Engineer: The target is a SAV-6107-like HEPN domain-containing protein from Gemmatimonadota, possibly just one domain of it: MPSKSAPRPPAPSDHPVRDAADALCRAAQESSHQHDRLARVLKHGLDDLELEGVAEVVDLCDGILVKATARYEMVAADGRARDEAWWRAANALWMAAREYCRRHAQSDAVATRLKKHGTKELSEISVEYELELSARMALRQALAGYLAIRPEAA

The starting design is a 70-residue minibinder: MKKKKKESIESIKEAVKLAAEVEGLSKEEIPQLVVELYQETGPKGRVFKEFFELVSEAAESGDDDLDDLF

A model of the two together, with the target as the first chain:
């Protein structure tokens, strides 16, 4: 079995930074889609089974987004931009994804701590939720910017 | 109820294909990817566990069953 800490190298690519940016774009799209689905389920008050299933998918997609964000950072570290417009859009997408992933992890940590202690300081979790929502909106804007440059990434 | 569970399983299947793209993995490597995702978080919930079992059964039966899943 392969090591859990050392993933296999990817297949060779003519455009490894572009491929990583496209995968990041798709991961951000899927996270956004599943968060929209979760919001609709919460708004309509549907059954607990549907909510549980959608929440599982959201968690999986956000985990994949973490992986895609880390992969872009690794692949892009030694790259030189040759198409300034594309590079700026890819980097903006990456920065927005990194900030969203950071804020989401922070919100989870605060929520877990509050649940464990049996009392809620609603002001603390409310602030983290608002920062996460702002980061998610910024990510959607960066995603739209990337797709405007490279619609085939959709 | 079964329609809603099927929808979430399809969403997990699409997410796993995306994870394979992120990691640069081929279709043949997807069963191992699913094992690693399962081990990283343990059983997340009922839907992912069901999906994990489907992939495990398909991998034991051969590549044709994997093609049907993905």
């Amino acid at each position: 079995m392969p090591s859990k800490s050392a993933p296999r190298p990817p297949a060779p690519s003519d455009h490894p930074v572009r491929d990583a940016a496209d995968a990041l774009c798709r991961a951000a799209q899927e996270s956004s889609h599943q968060h929209d689905r979760l919001a609709r389920v919460l708004k309509h008050g549907l059954d607990d089974l549907e909510l549980e299933g959608v929440a599982e998918v959201v968690d999986l997609c956000d985990g994949i987004l973490v992986k895609a964000t880390a992969r872009y950072e690794m692949v892009a570290a030694d790259g030189r931009a040759r198409d300034e417009a594309w590079w700026r859009a890819a980097n903006a997408l990456w920065m927005a994804a990194r900030e969203y992933c950071r804020r989401h992890a922070q919100s989870d940590a605060v929520a877990t701590r509050l649940k464990k202690h049996g009392t809620k300081e609603l002001s603390e979790i409310s602030v983290e939720y608002e920062l996460e929502l702002s980061a998610r909106m910024a990510l959607r804007q960066a995603l739209a910017g990337y797709l405007a440059i490279r619609p085939e990434a959709a | 109820m079964k329609k809603k569970k099927k929808e979430s399983i399809e969403s997990i299947k699409e997410a796993v294909k995306l994870a394979a793209e992120v990691e640069g993995l081929s279709k043949e490597e997807i069963p191992q990817l699913v094992v690693e995702l399962y081990q990283e978080t343990g059983p997340k919930g009922r839907v992912f566990k069901e999906f994990f079992e489907l992939v495990s059964e398909a991998a034991e039966s051969g590549d044709d069953d994997l093609d049907d899943l993905f």

Where does it sit?

Analyst: On a mostly helical face of the target, where hydrophobic Val54, Val57, Leu60 and Ile64 lie among charged residues such as Arg26, Arg37, Glu56 and Lys67. The binder's first helix runs along this face, with further contacts from its second helix, a loop and the start of its third. All structures and outcomes here are model predictions, with no binding measurements behind them.

Engineer: Each design is compared with the best so far, the parent sequence. What about glycine in place of Ala15 and alanine in place of Val22, in the binder's first helix?

Analyst: The pair is predicted to be very harmful. Ala15 rests on the target's Leu60, while Val22 lies against Lys67 and Ala68 and hydrogen-bonds to Arg71 through its backbone. Neither smaller replacement keeps a steady contact, and the binder shifts. Lost packing is a plausible cause, though either swap could be responsible.

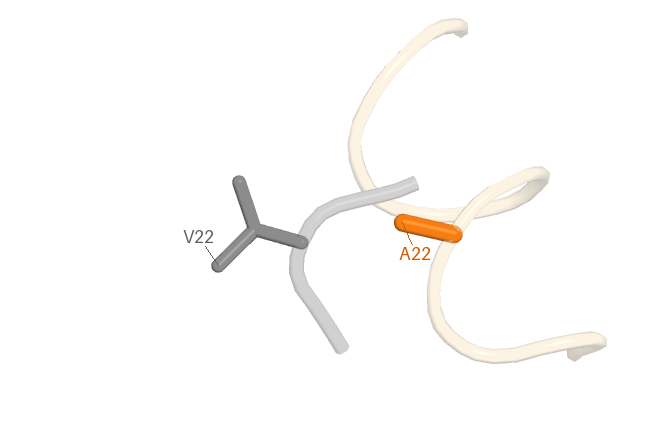
Alanine in place of Val22, with the old binder overlaid on the new pose, old side chain gray and new orange; target residues, blue in these close-ups, are too distant to appear. Only one of the repeated predictions is pictured each time, with dashes for its possible hydrogen bonds; the discussion ignores those that don't recur across predictions.

Engineer: And glycine in place of Ala19, in the same helix?

Analyst: That swap is predicted to be harmless, with no gain, so the parent sequence stays. Alanine's methyl group sits on the target's Ile64, which glycine only grazes. This small contact appears dispensable.

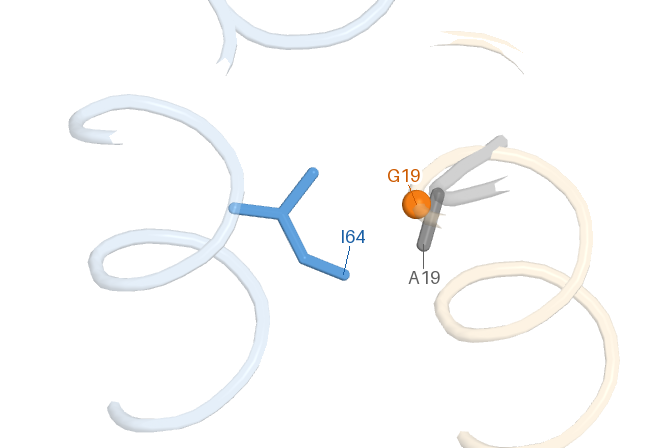
Glycine in place of Ala19, beside the target's Ile64.

Engineer: What does aspartate in place of Glu7 do, earlier in that helix?

Analyst: By the model, the design is about as likely to bind, and it is not kept. Glu7 forms a salt bridge with the target's Arg37, and the shorter aspartate hardly reaches it. The bridge seems to contribute little.

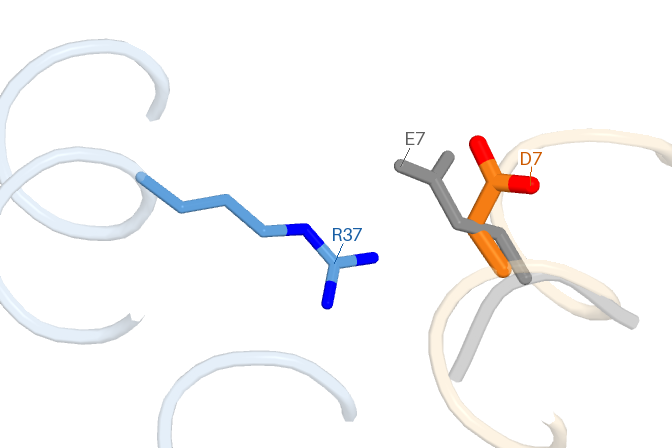
Aspartate in place of Glu7, with the target's Arg37.

Engineer: How about leucine in place of Glu40 in the second helix, with serine in place of Gly45 in the following loop?

Analyst: This design is far less likely to bind, by the model. Leucine gives up Glu40's salt bridge to the target's Lys67. Serine settles against the target's Glu56, but the binder's Arg46 and Val47 lose their backbone hydrogen bonds to it. Either the missing charge or a disturbed loop could explain the drop.

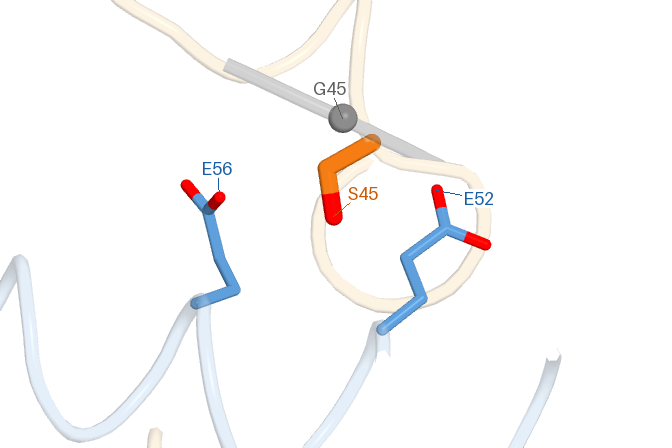
Serine in place of Gly45, with the target's Glu52 and Glu56.

Engineer: Suppose the first helix has glutamine in place of Glu7 and glutamate in place of Ser8?

Analyst: Together they are predicted to be neutral, leaving the parent sequence unchanged. Gln7 loses the salt bridge to the target's Arg37. Glu8 forms one where serine had a hydrogen bond, and touches Val54 as well as Gly53. The bridge moves along by one position, so loss and gain may cancel.

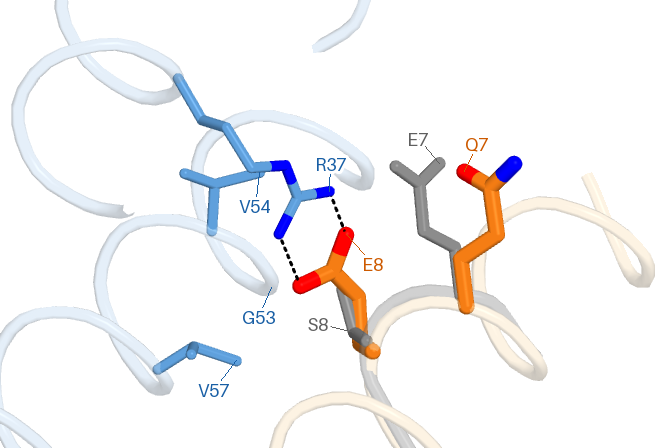
Glutamine in place of Glu7 and glutamate in place of Ser8, near the target's Arg37, Gly53, Val54 and Val57.

Engineer: What of glutamine in place of Thr41 in the second helix, and isoleucine in place of Val47 in the third?

Analyst: The combination is predicted to be helpful and becomes the parent sequence. Thr41 has no steady contact, whereas glutamine brushes the target's Glu56 and Leu60. Isoleucine keeps valine's packing and backbone hydrogen bond with Glu56, and its extra carbon extends the contact to Gly53. Both longer side chains may improve the fit, but their contributions cannot be separated.

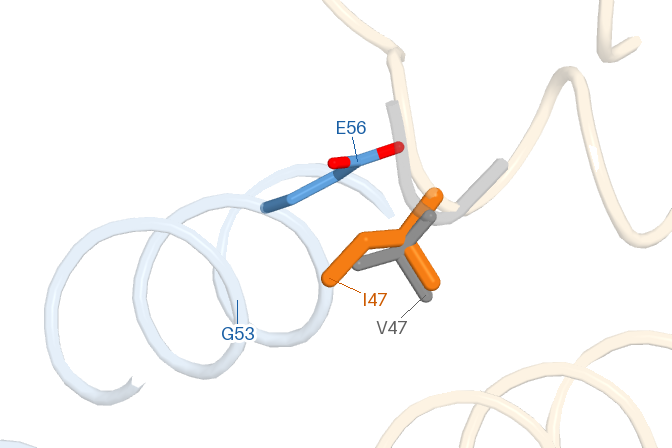
Isoleucine in place of Val47, with the target's Gly53 and Glu56.

Engineer: Then lysine in place of Glu21 in the first helix, plus histidine in place of Gln41?

Analyst: By the model, that design is less likely to bind. Glu21 pairs with the target's Arg26, and lysine puts a positive charge beside that arginine. Histidine gains a hydrogen bond to the target's Asp59 and leans on Leu60, so repulsion at position 21 is the likelier explanation.

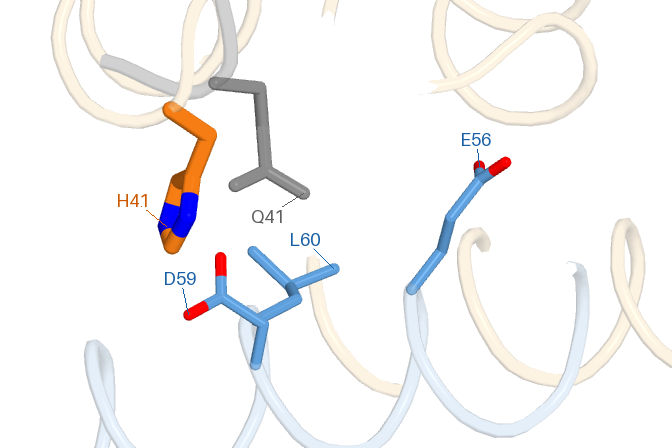
Histidine in place of Gln41, with the target's Glu56, Asp59 and Leu60.

Engineer: What happens with phenylalanine in place of Ala19 and tryptophan in place of Glu21?

Analyst: They are predicted to be severely harmful. Ala19 lies against the target's Ile64, and Glu21 against Ala23 and Arg26. With the two rings, the model cannot place the binder reliably, so there are no new contacts to interpret. Crowding and the loss of an acid facing Arg26 are both possible causes.

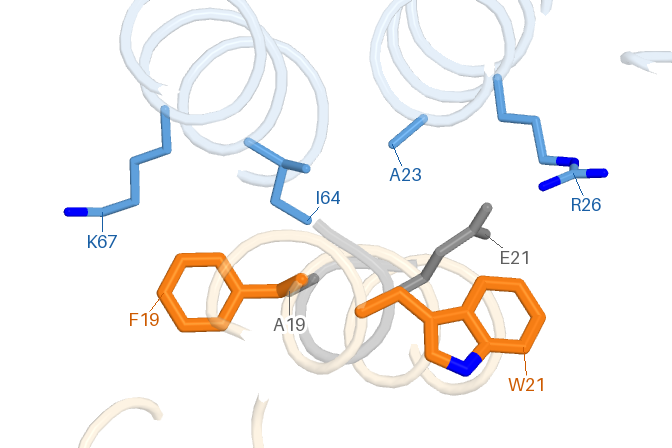
Phenylalanine in place of Ala19 and tryptophan in place of Glu21, with the target's Ala23, Arg26, Ile64 and Lys67.

Engineer: And tryptophan in place of Phe48, in the third helix?

Analyst: It is predicted to be harmless, though no better, so phenylalanine stays. Either ring covers the target's Leu60 while the backbone hydrogen-bonds to Glu56. The binder's Gln41 and Gly45 gain hydrogen bonds to Glu56 too, without evident benefit. The larger aromatic seems to do the same job.

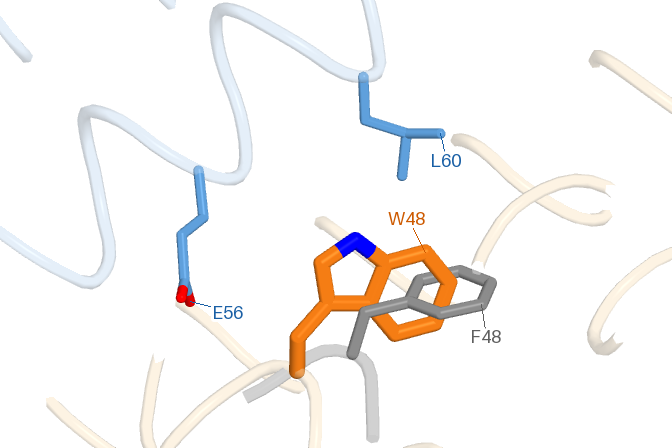
Tryptophan in place of Phe48, with the target's Glu56 and Leu60.

Engineer: How does methionine in place of Val22 fare alongside asparagine in place of Phe48?

Analyst: The design is much less likely to bind, by the model, and its position on the target becomes uncertain. In the parent sequence, Val22 meets the target's Lys67 and Ala68, and Phe48 covers Leu60. Small, polar asparagine is probably a poor partner for leucine, but methionine may share the blame.

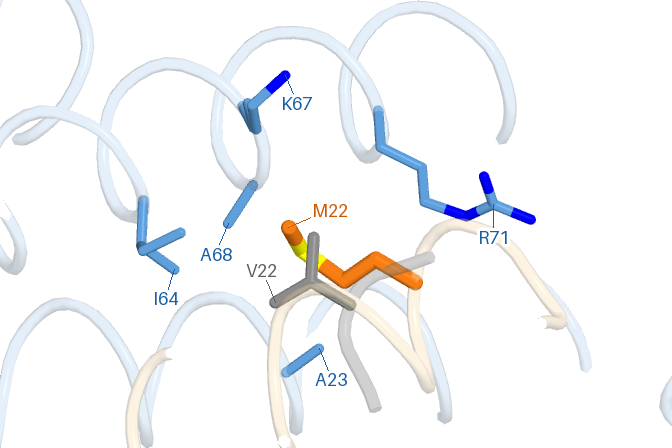
Methionine in place of Val22, near the target's Ala23, Ile64, Lys67, Ala68 and Arg71.

Engineer: What about isoleucine in place of Ala19, with lysine in place of Arg46 in the loop?

Analyst: Those swaps are predicted to be strongly harmful. Isoleucine still touches the target's Ile64. Lysine retains the backbone hydrogen bond to Glu56 but loses arginine's salt bridge to Glu52. The binder's Glu40 also parts from Lys67, and Phe48 from Leu60. Extra bulk at position 19 might wedge the surfaces apart, or arginine's longer reach may matter.

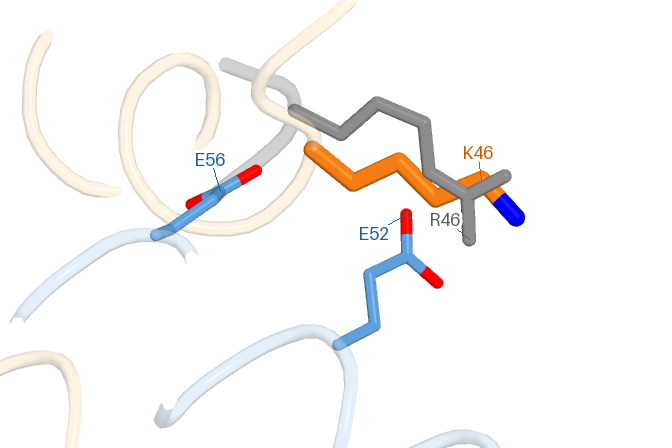
Lysine in place of Arg46, with the target's Glu52 and Glu56.

Engineer: And phenylalanine in place of Ser8?

Analyst: By the model, this design is more likely to bind, and it takes over as the parent sequence. Serine here only skims the target, while the ring lies against Arg37, Glu50, Gly53 and Val54. With no side chain, the target's Gly53 probably leaves room for it. Glutamate brought no gain in the earlier paired swap, which suggests broad packing suits this spot better than charge.

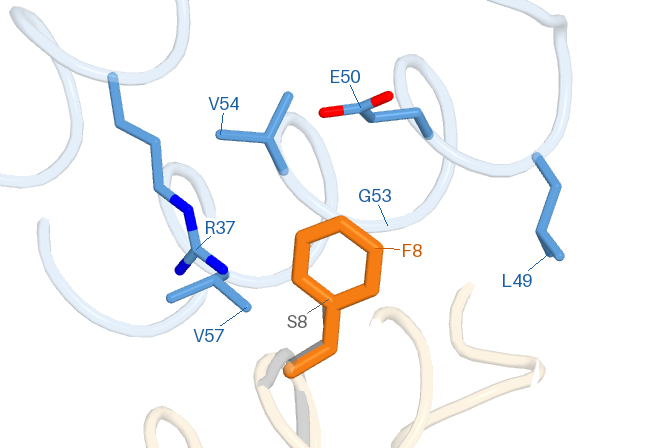
Phenylalanine in place of Ser8, among the target's Arg37, Leu49, Glu50, Gly53, Val54 and Val57.

Engineer: What follows from aspartate in place of Phe48?

Analyst: That single swap is predicted to be very harmful. The packing on the target's Leu60 and the backbone hydrogen bond to Glu56 both vanish, and the binder's Phe8 loses touch with Arg37 and Glu50. A short acid cannot cover leucine and may be repelled by Glu56. Since tryptophan is tolerated, the position appears to need a large nonpolar side chain.

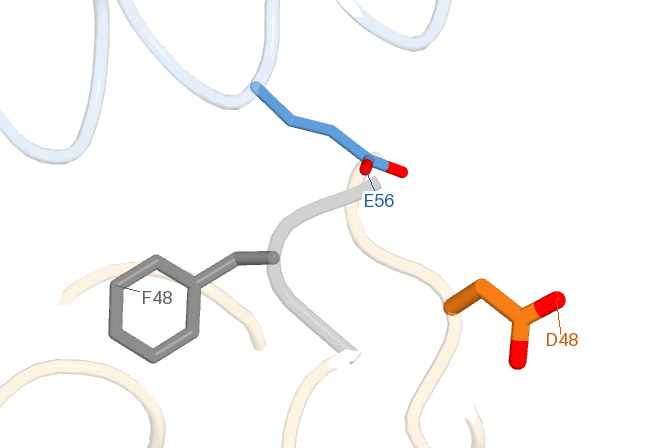
Aspartate in place of Phe48, with the target's Glu56 and the old binder overlaid on the new pose.

Engineer: What about phenylalanine in place of Ile12 and isoleucine in place of Leu18, both in the first helix?

Analyst: The pair is predicted to be helpful and is carried into the parent sequence. Ile12 touches the target's Leu60, whereas phenylalanine spans Glu56, Val57 and Leu60. Ile18 keeps leucine's contacts with Arg26 and Ala27, trading Ile64 for Glu30. The ring's wider coverage is a plausible source of the gain, although neither swap appears alone. The gain comes even with the binder's Glu14 near the like-charged Glu30.

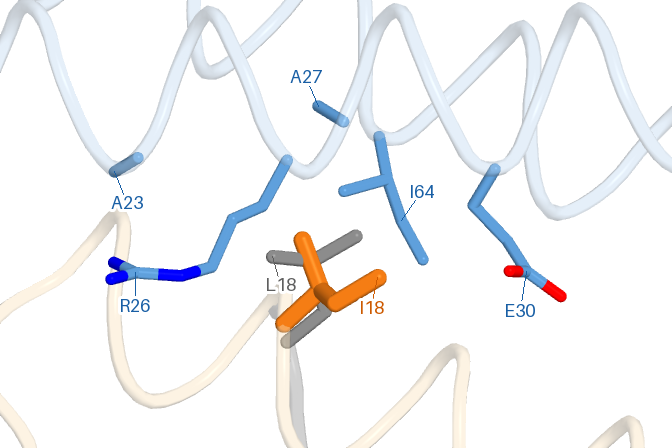
Isoleucine in place of Leu18, with the target's Ala23, Arg26, Ala27, Glu30 and Ile64.

Engineer: Suppose there is lysine in place of Glu40 and isoleucine in place of Phe48?

Analyst: The result is less likely to bind, by the model. Lys40 cannot pair with the target's Lys67, although the binder's Glu23 picks up that bridge. Ile48 keeps the backbone hydrogen bond to Glu56 but rests on that residue and leaves Leu60. Both the reversed charge and the missing ring could contribute.

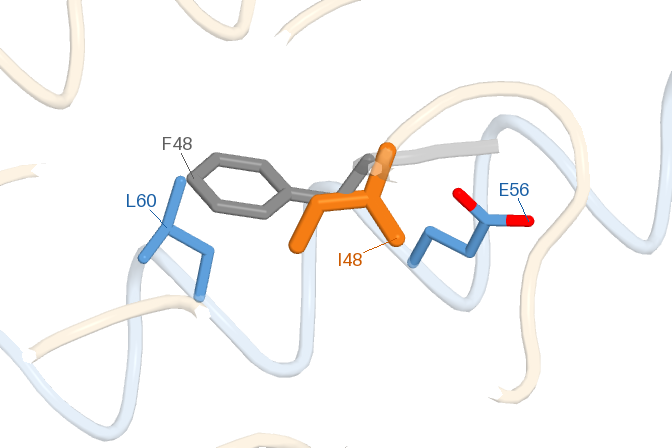
Isoleucine in place of Phe48, with the target's Glu56 and Leu60.

Engineer: And proline in place of Glu40?

Analyst: It is predicted to be harmful, so glutamate remains. The salt bridge to the target's Lys67 disappears, with no steady contact replacing it. Proline may also distort the second helix, but the leucine and lysine designs lose ground too, consistent with a need for the acid.

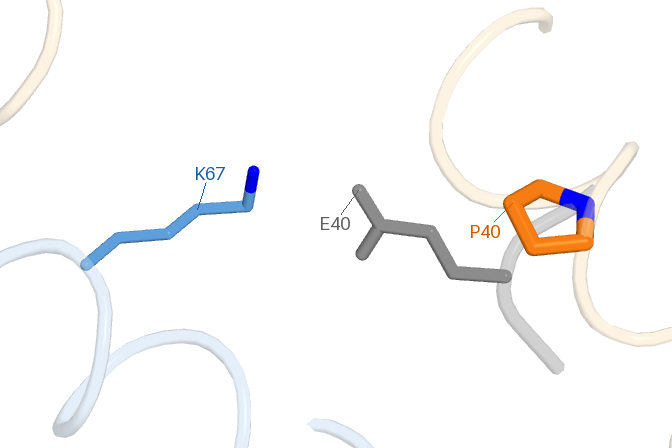
Proline in place of Glu40, with the target's Lys67.

Engineer: Which design comes out best overall?

Analyst: The one combining Phe8, Phe12, Ile18, Gln41 and Ile47. By the model, it is far more likely to bind than the starting design, and its interface is predicted with confidence: MKKKKKEFIESFKEAVKIAAEVEGLSKEEIPQLVVELYQEQGPKGRIFKEFFELVSEAAESGDDDLDDLF

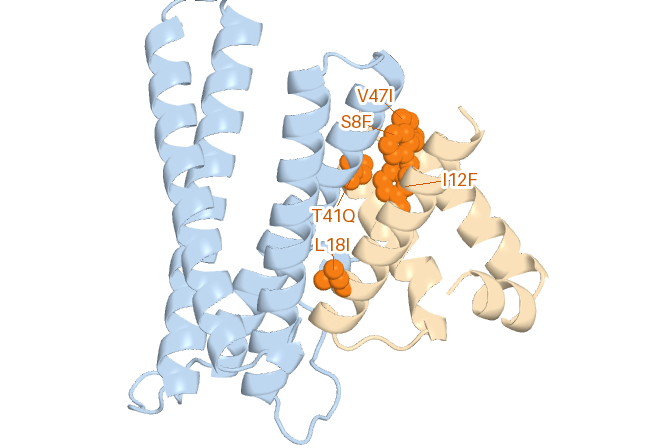
The whole final complex, with the target pale blue, the binder pale orange and side chains that differ from the start as orange spheres.

Engineer: So what does this target want from a binder?

Analyst: The predictions favor broad nonpolar coverage of the target's stretch from Gly53 to Leu60. That means phenylalanine at binder position 8 and an aromatic at 48, the two best-supported choices. Phe12 with Ile18, and Gln41 with Ile47, are favored as pairs.

Around that core, they favor keeping the binder's Glu40 opposite Lys67 and, less certainly, Glu21 opposite Arg26 and Arg46 opposite Glu52, along with the backbone hydrogen bonds from positions 46 to 48 to Glu56. Position 7 is tolerant. The things to avoid are a small polar residue at 48 and proline at 40, and probably also positive charges at 21 or 40, bulk at 19, and shrinking Ala15 and Val22 together.